The starting design is an antibody Fv modelled against UPF0102 protein CLV25_10525 from Rikenellaceae. Its heavy chain (HC) and light chain (LC) close around the target's C-terminal tail, while the LC also lies along a helix.

Target: MNELGAKGEELAILYLRTNGFKVLFTNWRYGHKEVDIIAEKNNVLHFVEVKARSQFYLDEPKLAVVRKKQNNIIIAADAFMQQRNDGREASFDIVSIVFYKNHHELEFIENAFEPNF

Starting design: VH: DVQLQESGPSLVKPSQTLSLTCSVTGDSITRGYWSWIRKFPGNRLEYMGYVKYSGDTKYNPSLKSRISITRDTSKNQYYLDLNSVTTEDTATYYCANLFKNYWGQGTLVTVSA VL: DIVLTQSPATLSVTPGNSVSLSCRASQSVDDFLHWYQQKSHESPRLLIKYAKILLSGIPSRFSGSGSGTDFTLSINSVETEDFGMYFCQQGGGGPSTFGGGTKLEIK

Here is the predicted structure of the unmutated complex.
């Protein structure tokens, strides 16, 4: 994990906790698949991807690459819930962070993507 | 114990609307994703679409002009409406929650003059 | 749409022997591939999720392998209760699609 990614994750965890989420796991793995943050709030499980970027690298990835990453998160989330026999609703969220010279901007996007069936 | 049960007419005439109900017990349709799937004669399965916990829907593009999936949370039911049916819509229709692995028993709907 | 091609269409086997059923995707679905069994007049029964995860309550003689475009369902020592239709399903891209099925029948 690079320095921006590690710093982004720390900021995302802080944001979630400050906003009433209970962080359950970080960097939870299912094989080669990873969920950056697993949290809960109001009886909903939140599977959160952290996207940390500098102001100089704001390129948008190709749609196929984005969907593959989202599918991996969905698979890992399902495995997590199956292992726990957890019937709660799942939400797939994004925390997007852009680092500037003297500050950062954080956007939290609940239900940013949905399972494909 | 979660149970999904399809209900509706077994015979529909061409050009009419096929309307089915899925009654859910043991879990709430305000959570998760609630789908319709159909199986044609000859064993071909087709995913039709879902309504999710927020009430939003997503449909198979092949059906998008004809399909509507709605719900009534007070009855814990969700519905399929398929407009302008033809004999090619004859199939066994299932309601399902694929993420949680819930399936109804299926109901055969025949489209015939 | 991603096309799933199952082969063979029919597989005849004597109970006690082992079989493998193939599912090939027209483009990569990574691990987002499921296997179902369906017997006459029953709803589909999920056997394996995400190519390799055996569901609770499914006999250990069932296993899944593969990733990307080529997937296999294996049944070791087929039992009489195993005869029926087997379908693969993908959720990895576009609308979800199913394979055409493999009929497993007694030889």
């Amino acid at each position: 994990m690079n320095e921006l990614g590690a710093k982004g994750e720390e900021l995302a965890i802080l944001y979630l906790r400050t906003n009433g989420f209970k962080v359950l796991f970080t960097n939870w793995r299912y094989g080669h698949k990873e969920v950056d943050i697993i949290a809960e709030k109001n009886n909903v499980l939140h599977f959160v991807e952290v996207k940390a970027r500098s102001q100089f690298y704001l390129d948008e990835p190709k749609l196929a690459v984005v969907r593959k990453k989202q599918n991996n998160i969905i698979i890992a989330a399902d495995a997590f819930m199956q292992q726990r026999n957890d019937g709660r609703e799942a939400s797939f969220d994004i925390v997007s962070i852009v680092f500037y010279k003297n500050h950062h901007e954080l956007e939290f996007i609940e239900n940013a993507f949905e399972p494909n069936f | 114990d979660v149970q999904l049960q399809e209900s509706g007419p077994s015979l529909v005439k061409p050009s009419q609307t096929l309307s089915l109900t899925c009654s859910v017990t043991g879990d709430s349709i305000t959570r998760g994703y609630w789908s319709w799937i159909r199986k044609f004669p000859g064993n071909r399965l087709e995913y039709m679409g879902y309504v999710k916990y927020s009430g939003d829907t997503k449909y198979n593009p092949s059906l998008k002009s004809r399909i509507s999936i709605t719900r009534d949370t007070s009855k814990n039911q969700y519905y399929l409406d398929l407009n302008s049916v033809t004999t090619e819509d004859t199939a066994t229709y299932y309601c399902a929650n694929l993420f949680k692995n819930y399936w109804g028993q299926g109901t055969l709907v025949t489209v015939s003059a | 749409d991603i096309v799933l091609t199952q082969s063979p269409a029919t597989l005849s086997v004597t109970p006690g022997n082992s079989v493998s059923l193939s599912c090939r995707a027209s483009q990569s679905v990574d691990d987002f591939l499921h296997w179902y069994q369906q017997k006459s007049h029953e709803s589909p029964r999920l056997l394996i999720k995400y190519a390799k995860i055996l569901l609770s309550g499914i006999p250990s003689r069932f296993s899944g392998s593969g990733s990307g475009t080529d997937f296999t369902l294996s049944i070791n020592s087929v039992e009489t209760e195993d005869f029926g239709m087997y379908f693969c399903q993908q959720g990895g891209g576009g609308p979800s699609t199913f394979g055409g099925g493999t009929k497993l029948e007694i030889k």

Numbering is sequential along each chain. Binder residues carry HC or LC, and unprefixed residues are the target's. The terminal F117 sits among HC Y33, HC Y47, HC Y50, HC L98 and HC F99, and the LC CDR3 backbone hydrogen-bonds to N116. On the helix, LC F32 and LC Y50 cover I75, and LC K49 pairs with D78. All structures and binding changes here are predictions, not measurements.

## Variant 1

HC Y50R/LC Y50K replaces two tyrosines. HC Y50 hydrogen-bonds to E114 and rests on F117, while LC Y50 lies against I75 and bonds to D78. Predicted affinity drops sharply relative to the start, which remains the working design. The variant cannot be placed reliably, but flexible cations plausibly make poor substitutes for these rings.

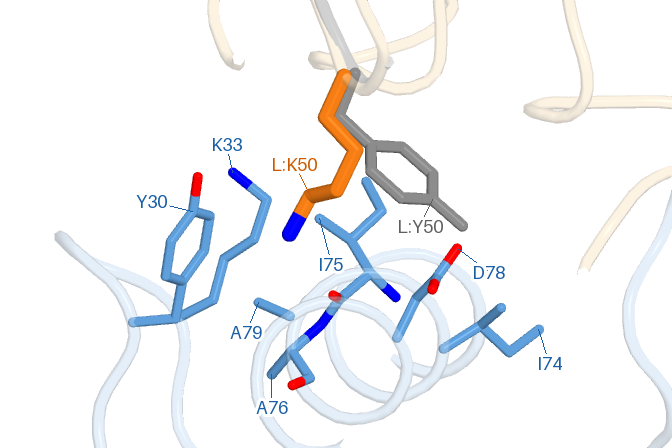
LC Y50K overlaid on the earlier pose near I75 and D78, with the old side chain gray, the new one orange and target residues blue. The close-ups each come from a single predicted structure, whose polar contacts are dashed; some don't hold up in repeat predictions, and the text doesn't count them.

## Variant 2

HC K52T/LC I53F changes a lysine salt-bridged to E114 and an isoleucine resting on Y30. The pair weakens predicted affinity. With no dependable pose, the lost charge and the added bulk are both suspects.

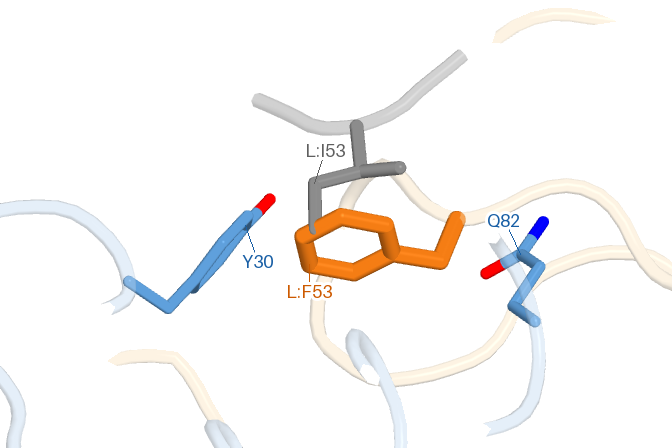
LC I53F with target Y30 and Q82.

## Variant 3

In HC R31N/LC S96A, the old arginine grazes E89 and the serine hydrogen-bonds to the F117 backbone. The modelled interaction gains strength, and both swaps enter the working design.

The new side chains touch the target only lightly, but HC Y33 gains a hydrogen bond to E89, and LC G91 bonds backbone to backbone with F117. The smaller alanine may let the tail settle against the loop, though neither swap is tested alone.

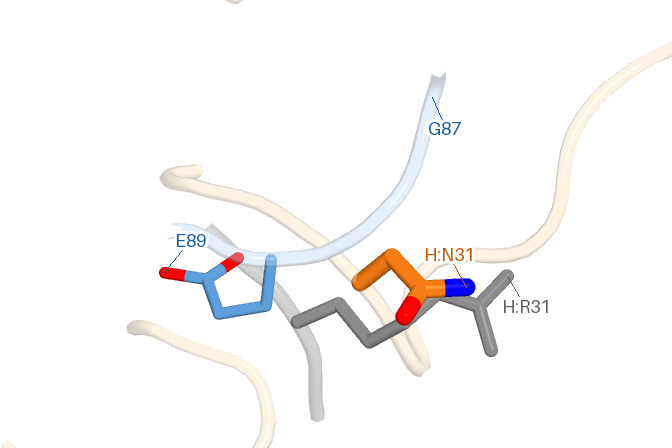
HC R31N with target G87 and E89.

## Variant 4

HC L98 contacts F117, and LC F32 spans N71, I74, I75, N116 and F117. Swap in HC L98I/LC F32Y and the Fv ends up a stronger predicted binder, so both carry forward.

LC Y32 keeps most of that footprint, while HC I98 has no steady contact. HC Y50 gains a bond to the P115 backbone, but the bonds from HC Y33 to E89 and LC Y50 to D78 go. This mixed exchange doesn't clearly explain the gain.

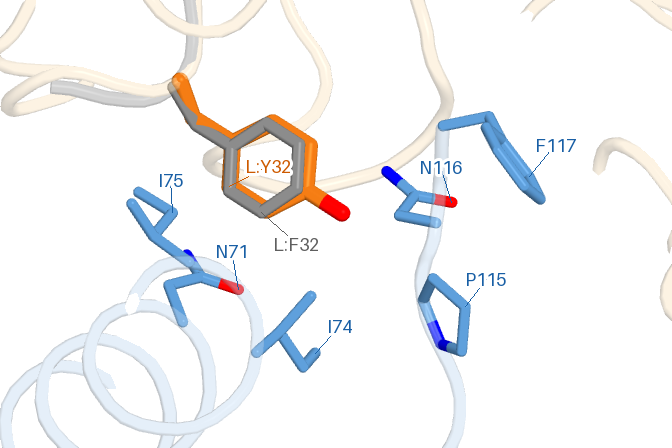
LC F32Y with target N71, I74, I75 and F117.

## Variant 5

HC F99Y/LC Y50S alters one ring lying on F117 and another covering I75 and D78. Computed affinity falls far below the working design's, and no reliable pose emerges. Serine probably leaves the helix uncovered, and the added hydroxyl may be costly to bury beside F117.

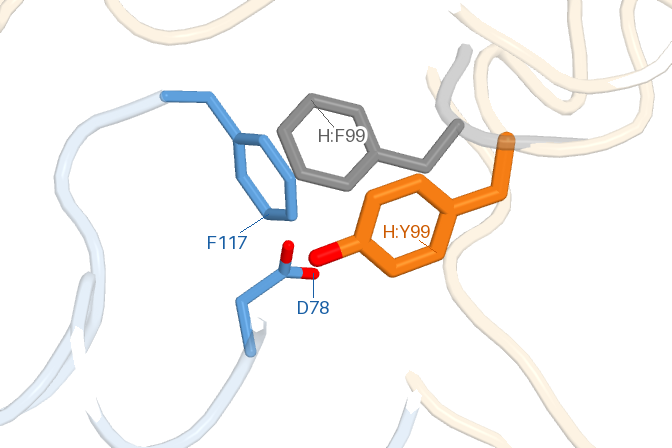
HC F99Y overlaid on the earlier pose, with target D78 and F117.

## Variant 6

LC D31S/Y32L replaces the salt-bridge partner of K33 and the ring across N71, I74, I75 and F117. This is predicted to weaken binding. Serine only brushes I75, leucine misses I74 and F117, and LC G91 loses its bond to N116. Lost charge pairing and shorter reach could both contribute.

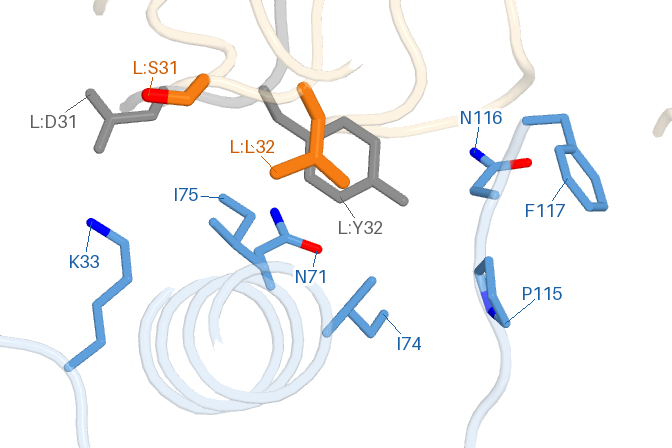
LC D31S/Y32L with target K33, N71, I74, I75 and F117.

## Variant 7

HC K52R/LC A96V enlarges the lysine paired with E114 and the alanine skimming N116 and F117. The modelled interaction loses strength against the working design. Arginine turns to E89 and N111, valine presses on the tail, and HC Y53 loses a bond to the A90 backbone. Valine may crowd the tail, or arginine may unsettle its own loop.

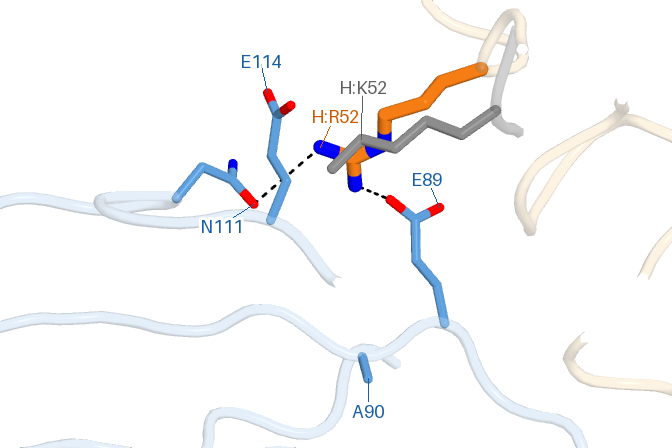
HC K52R with target E89, A90, N111 and E114.

## Variant 8

HC F99 sits on F117, and the LC G91 backbone bonds to N116 and F117. With HC F99Y/LC G91E, the Fv ends up a much weaker predicted binder, with no trustworthy placement. Glutamate puts bulk and negative charge near the target's terminal carboxylate, a likely problem, although the tyrosine is again a suspect.

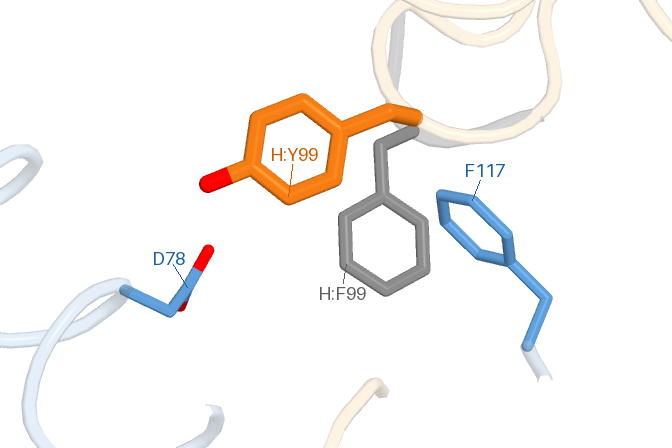
HC F99Y superimposed on the earlier pose beside target D78 and F117.

## Variant 9

HC T30N/LC K49N changes a threonine grazing E89 and a lysine that pairs with D78 and bonds to Q82. Predicted affinity decreases. HC N30 makes no steady contact, and LC N49 still hydrogen-bonds to D78 but misses Q82. Giving up the salt bridge is a plausible cost, though contacts also rearrange around E89 and P115.

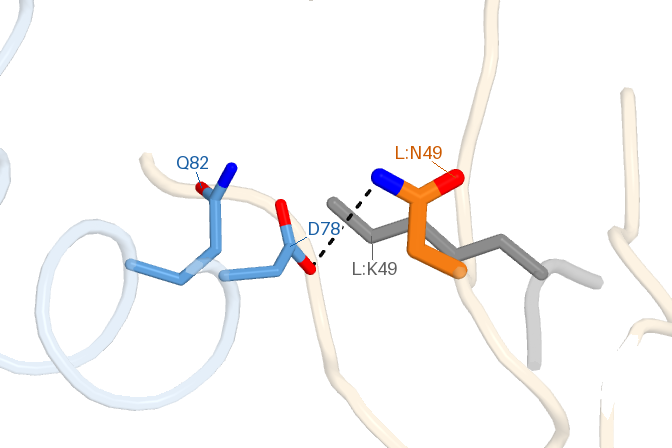
LC K49N with target D78 and Q82.

## Variant 10

HC I29K/LC G93I involves an isoleucine with no steady target contact and a glycine just reaching R67. The pair improves predicted affinity and joins the working design.

HC K29 stays off the target, and LC I93 only skims N116. However, HC K52 moves from E114 to lie against E89 and bond to the A90 backbone, and HC S54 gains a bond to E89. The benefit may therefore be indirect, through loop positioning.

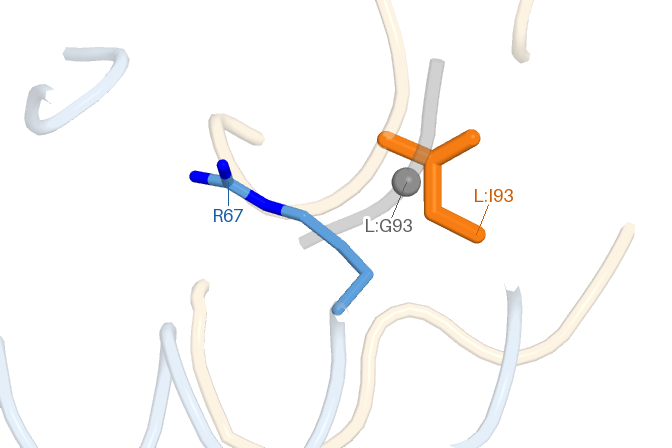
LC G93I with target R67.

## Variant 11

HC S54Y/LC G91N replaces that serine at E89 and the glycine holding N116 and F117. The computed interaction loses a great deal of strength, and its pose is uncertain. Both sites rely on close hydrogen bonding by small residues, which larger ones could obstruct.

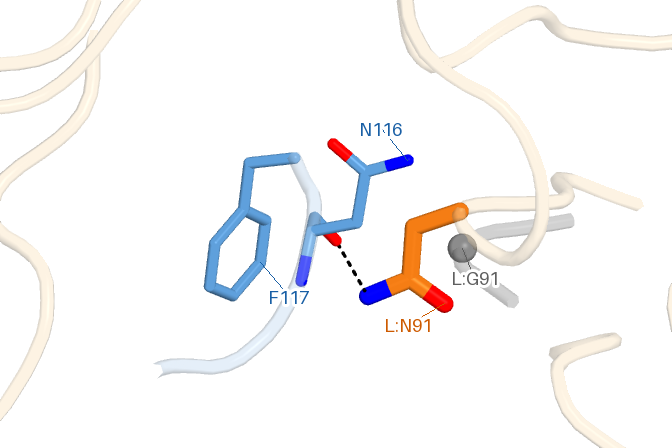
LC G91N with target N116 and F117.

## Variant 12

HC N31 lightly touches G87, R88 and E89, while HC T57 has no steady partner. Swap in HC N31H/T57D and predicted binding is about level with the working design, which stays unchanged. Histidine remains peripheral and aspartate finds no partner, consistent with tolerant positions at the rim.

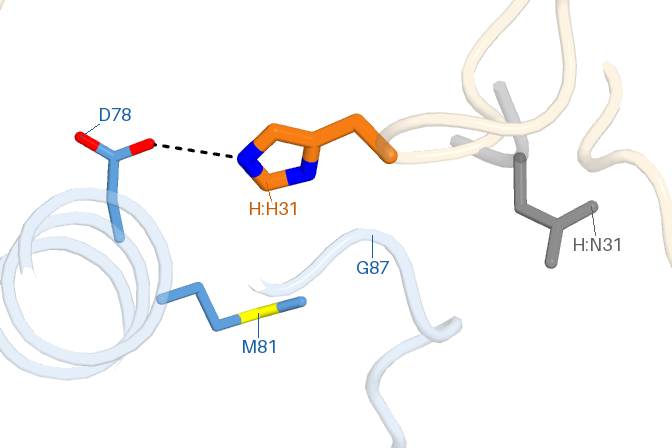
HC N31H with target D78, M81 and G87, the old binder overlaid on the new pose.

## Variant 13

HC F99W/LC D31S changes the ring against D78 and F117 and the aspartate paired with K33. Predicted affinity roughly matches the working design's, and neither swap is kept. Tryptophan additionally reaches I74, M81 and F92, but the K33 salt bridge goes, as do hydrogen bonds to Q82, P115 and N116. The extra burial may offset those losses.

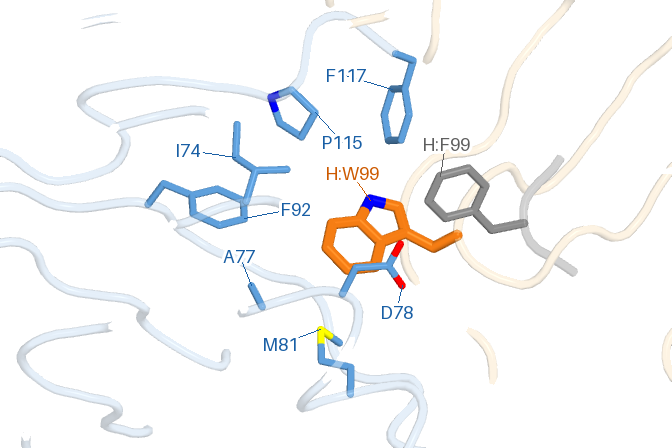
HC F99W with target I74, D78, M81, F92 and F117.

## Variant 14

HC Y33V/LC K49Y replaces the ring over P115 and F117 and the lysine serving D78 and Q82. This greatly weakens predicted affinity. There is no reliable pose to inspect, but the swaps probably loosen the hold on tail and helix together.

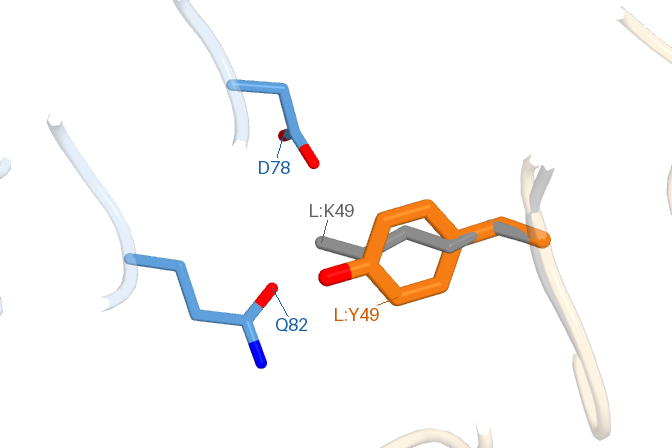
LC K49Y overlaid on the earlier pose, with target D78 and Q82.

## Variant 15

In HC I98F/LC G91N, the old isoleucine has no steady contact, and the glycine bonds to N116 and F117. The modelled interaction is far weaker than the working design's. Both new side chains meet F117, and asparagine bonds to the N116 backbone, yet the pose shifts and bonds to P115 and A90 disappear. Added bulk seems to displace the tail.

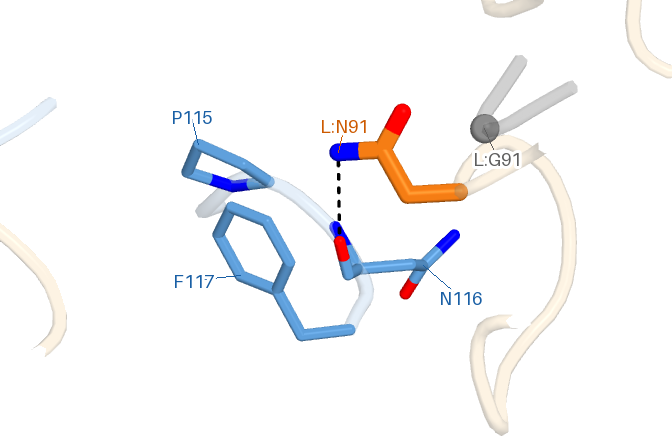
LC G91N with target P115, N116 and F117.

## Variant 16

HC Y33 covers P115 and F117, while LC P95 has no steady contact. Make the swaps HC Y33F/LC P95D and the Fv is expected to bind more weakly. Phenylalanine preserves the ring contacts and aspartate grazes N116, but LC G91 loses its backbone bond to F117. Proline may help shape this loop, though the missing hydroxyl could also matter.

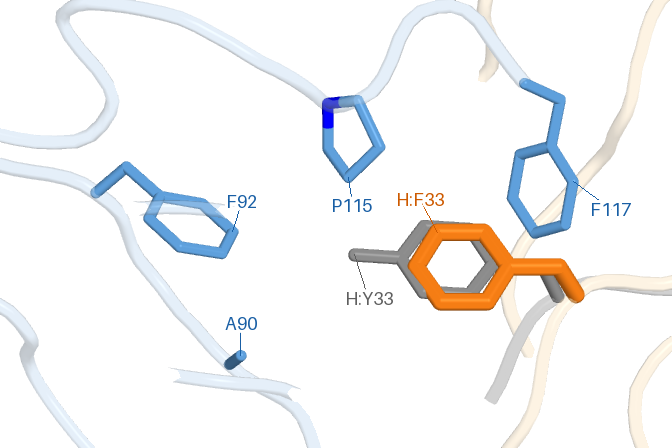
HC Y33F with target A90, F92, P115 and F117.

## Variant 17

HC K58E/F99M changes a lysine brushing E114, P115 and N116 and the ring against D78 and F117. Predicted affinity decreases relative to the working design. Methionine keeps only F117, and glutamate sits near E114, so reduced packing and charge repulsion are both plausible.

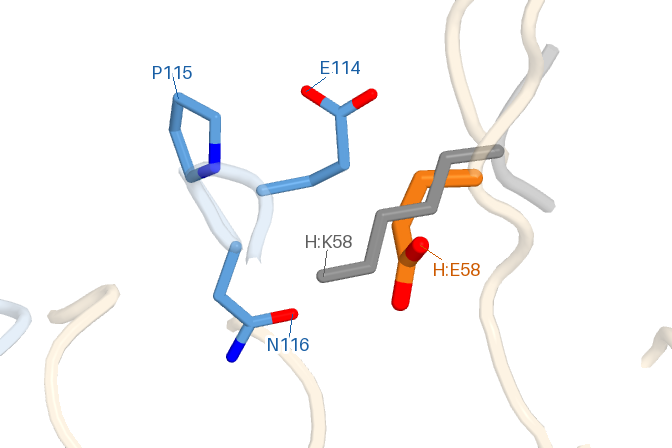
HC K58E with target E114, P115 and N116.

## What this target wants

The best design is variant 10, carrying HC I29K/R31N/L98I and LC F32Y/G93I/S96A. It has a confidently modelled interface and is predicted to bind far better than the start.

Final design: VH: DVQLQESGPSLVKPSQTLSLTCSVTGDSKTNGYWSWIRKFPGNRLEYMGYVKYSGDTKYNPSLKSRISITRDTSKNQYYLDLNSVTTEDTATYYCANIFKNYWGQGTLVTVSA VL: DIVLTQSPATLSVTPGNSVSLSCRASQSVDDYLHWYQQKSHESPRLLIKYAKILLSGIPSRFSGSGSGTDFTLSINSVETEDFGMYFCQQGGIGPATFGGGTKLEIK

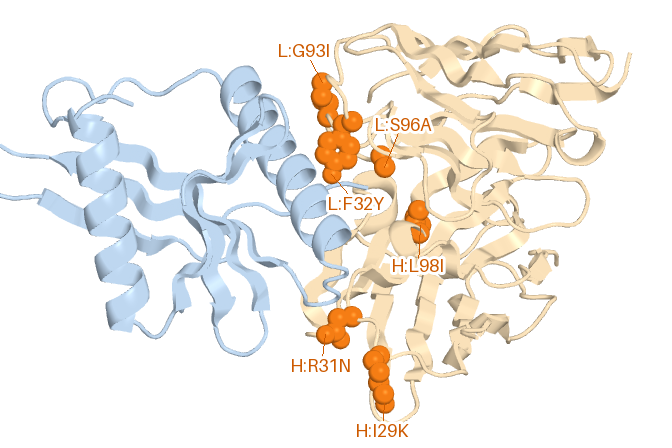
The final complex, target pale blue and binder pale orange, with side chains that differ from the start as orange spheres.

Every swap comes paired, so preferences at single positions are inferences. The predictions favor an aromatic pocket for F117, built from HC Y33, HC Y47, HC Y50, HC F99 and LC Y32, with tryptophan apparently tolerated at HC 99. Beside it, they favor glycine at LC 91 and alanine at LC 96, leaving room for backbone hydrogen bonds to the tail.

Along the helix, they favor rings at LC 32 and LC 50 over I75, and lysine at LC 49 for D78 and Q82. At the edges, the best model has HC K52 and HC S54 engaging E89, with LC D30 and LC D31 pairing with K68 and K33, respectively.

The changes to avoid, on these predictions, are any added bulk at LC 91, tyrosine or methionine at HC 99, and small or charged replacements for the interface rings. A larger side chain that touches more of the tail can still lower predicted affinity.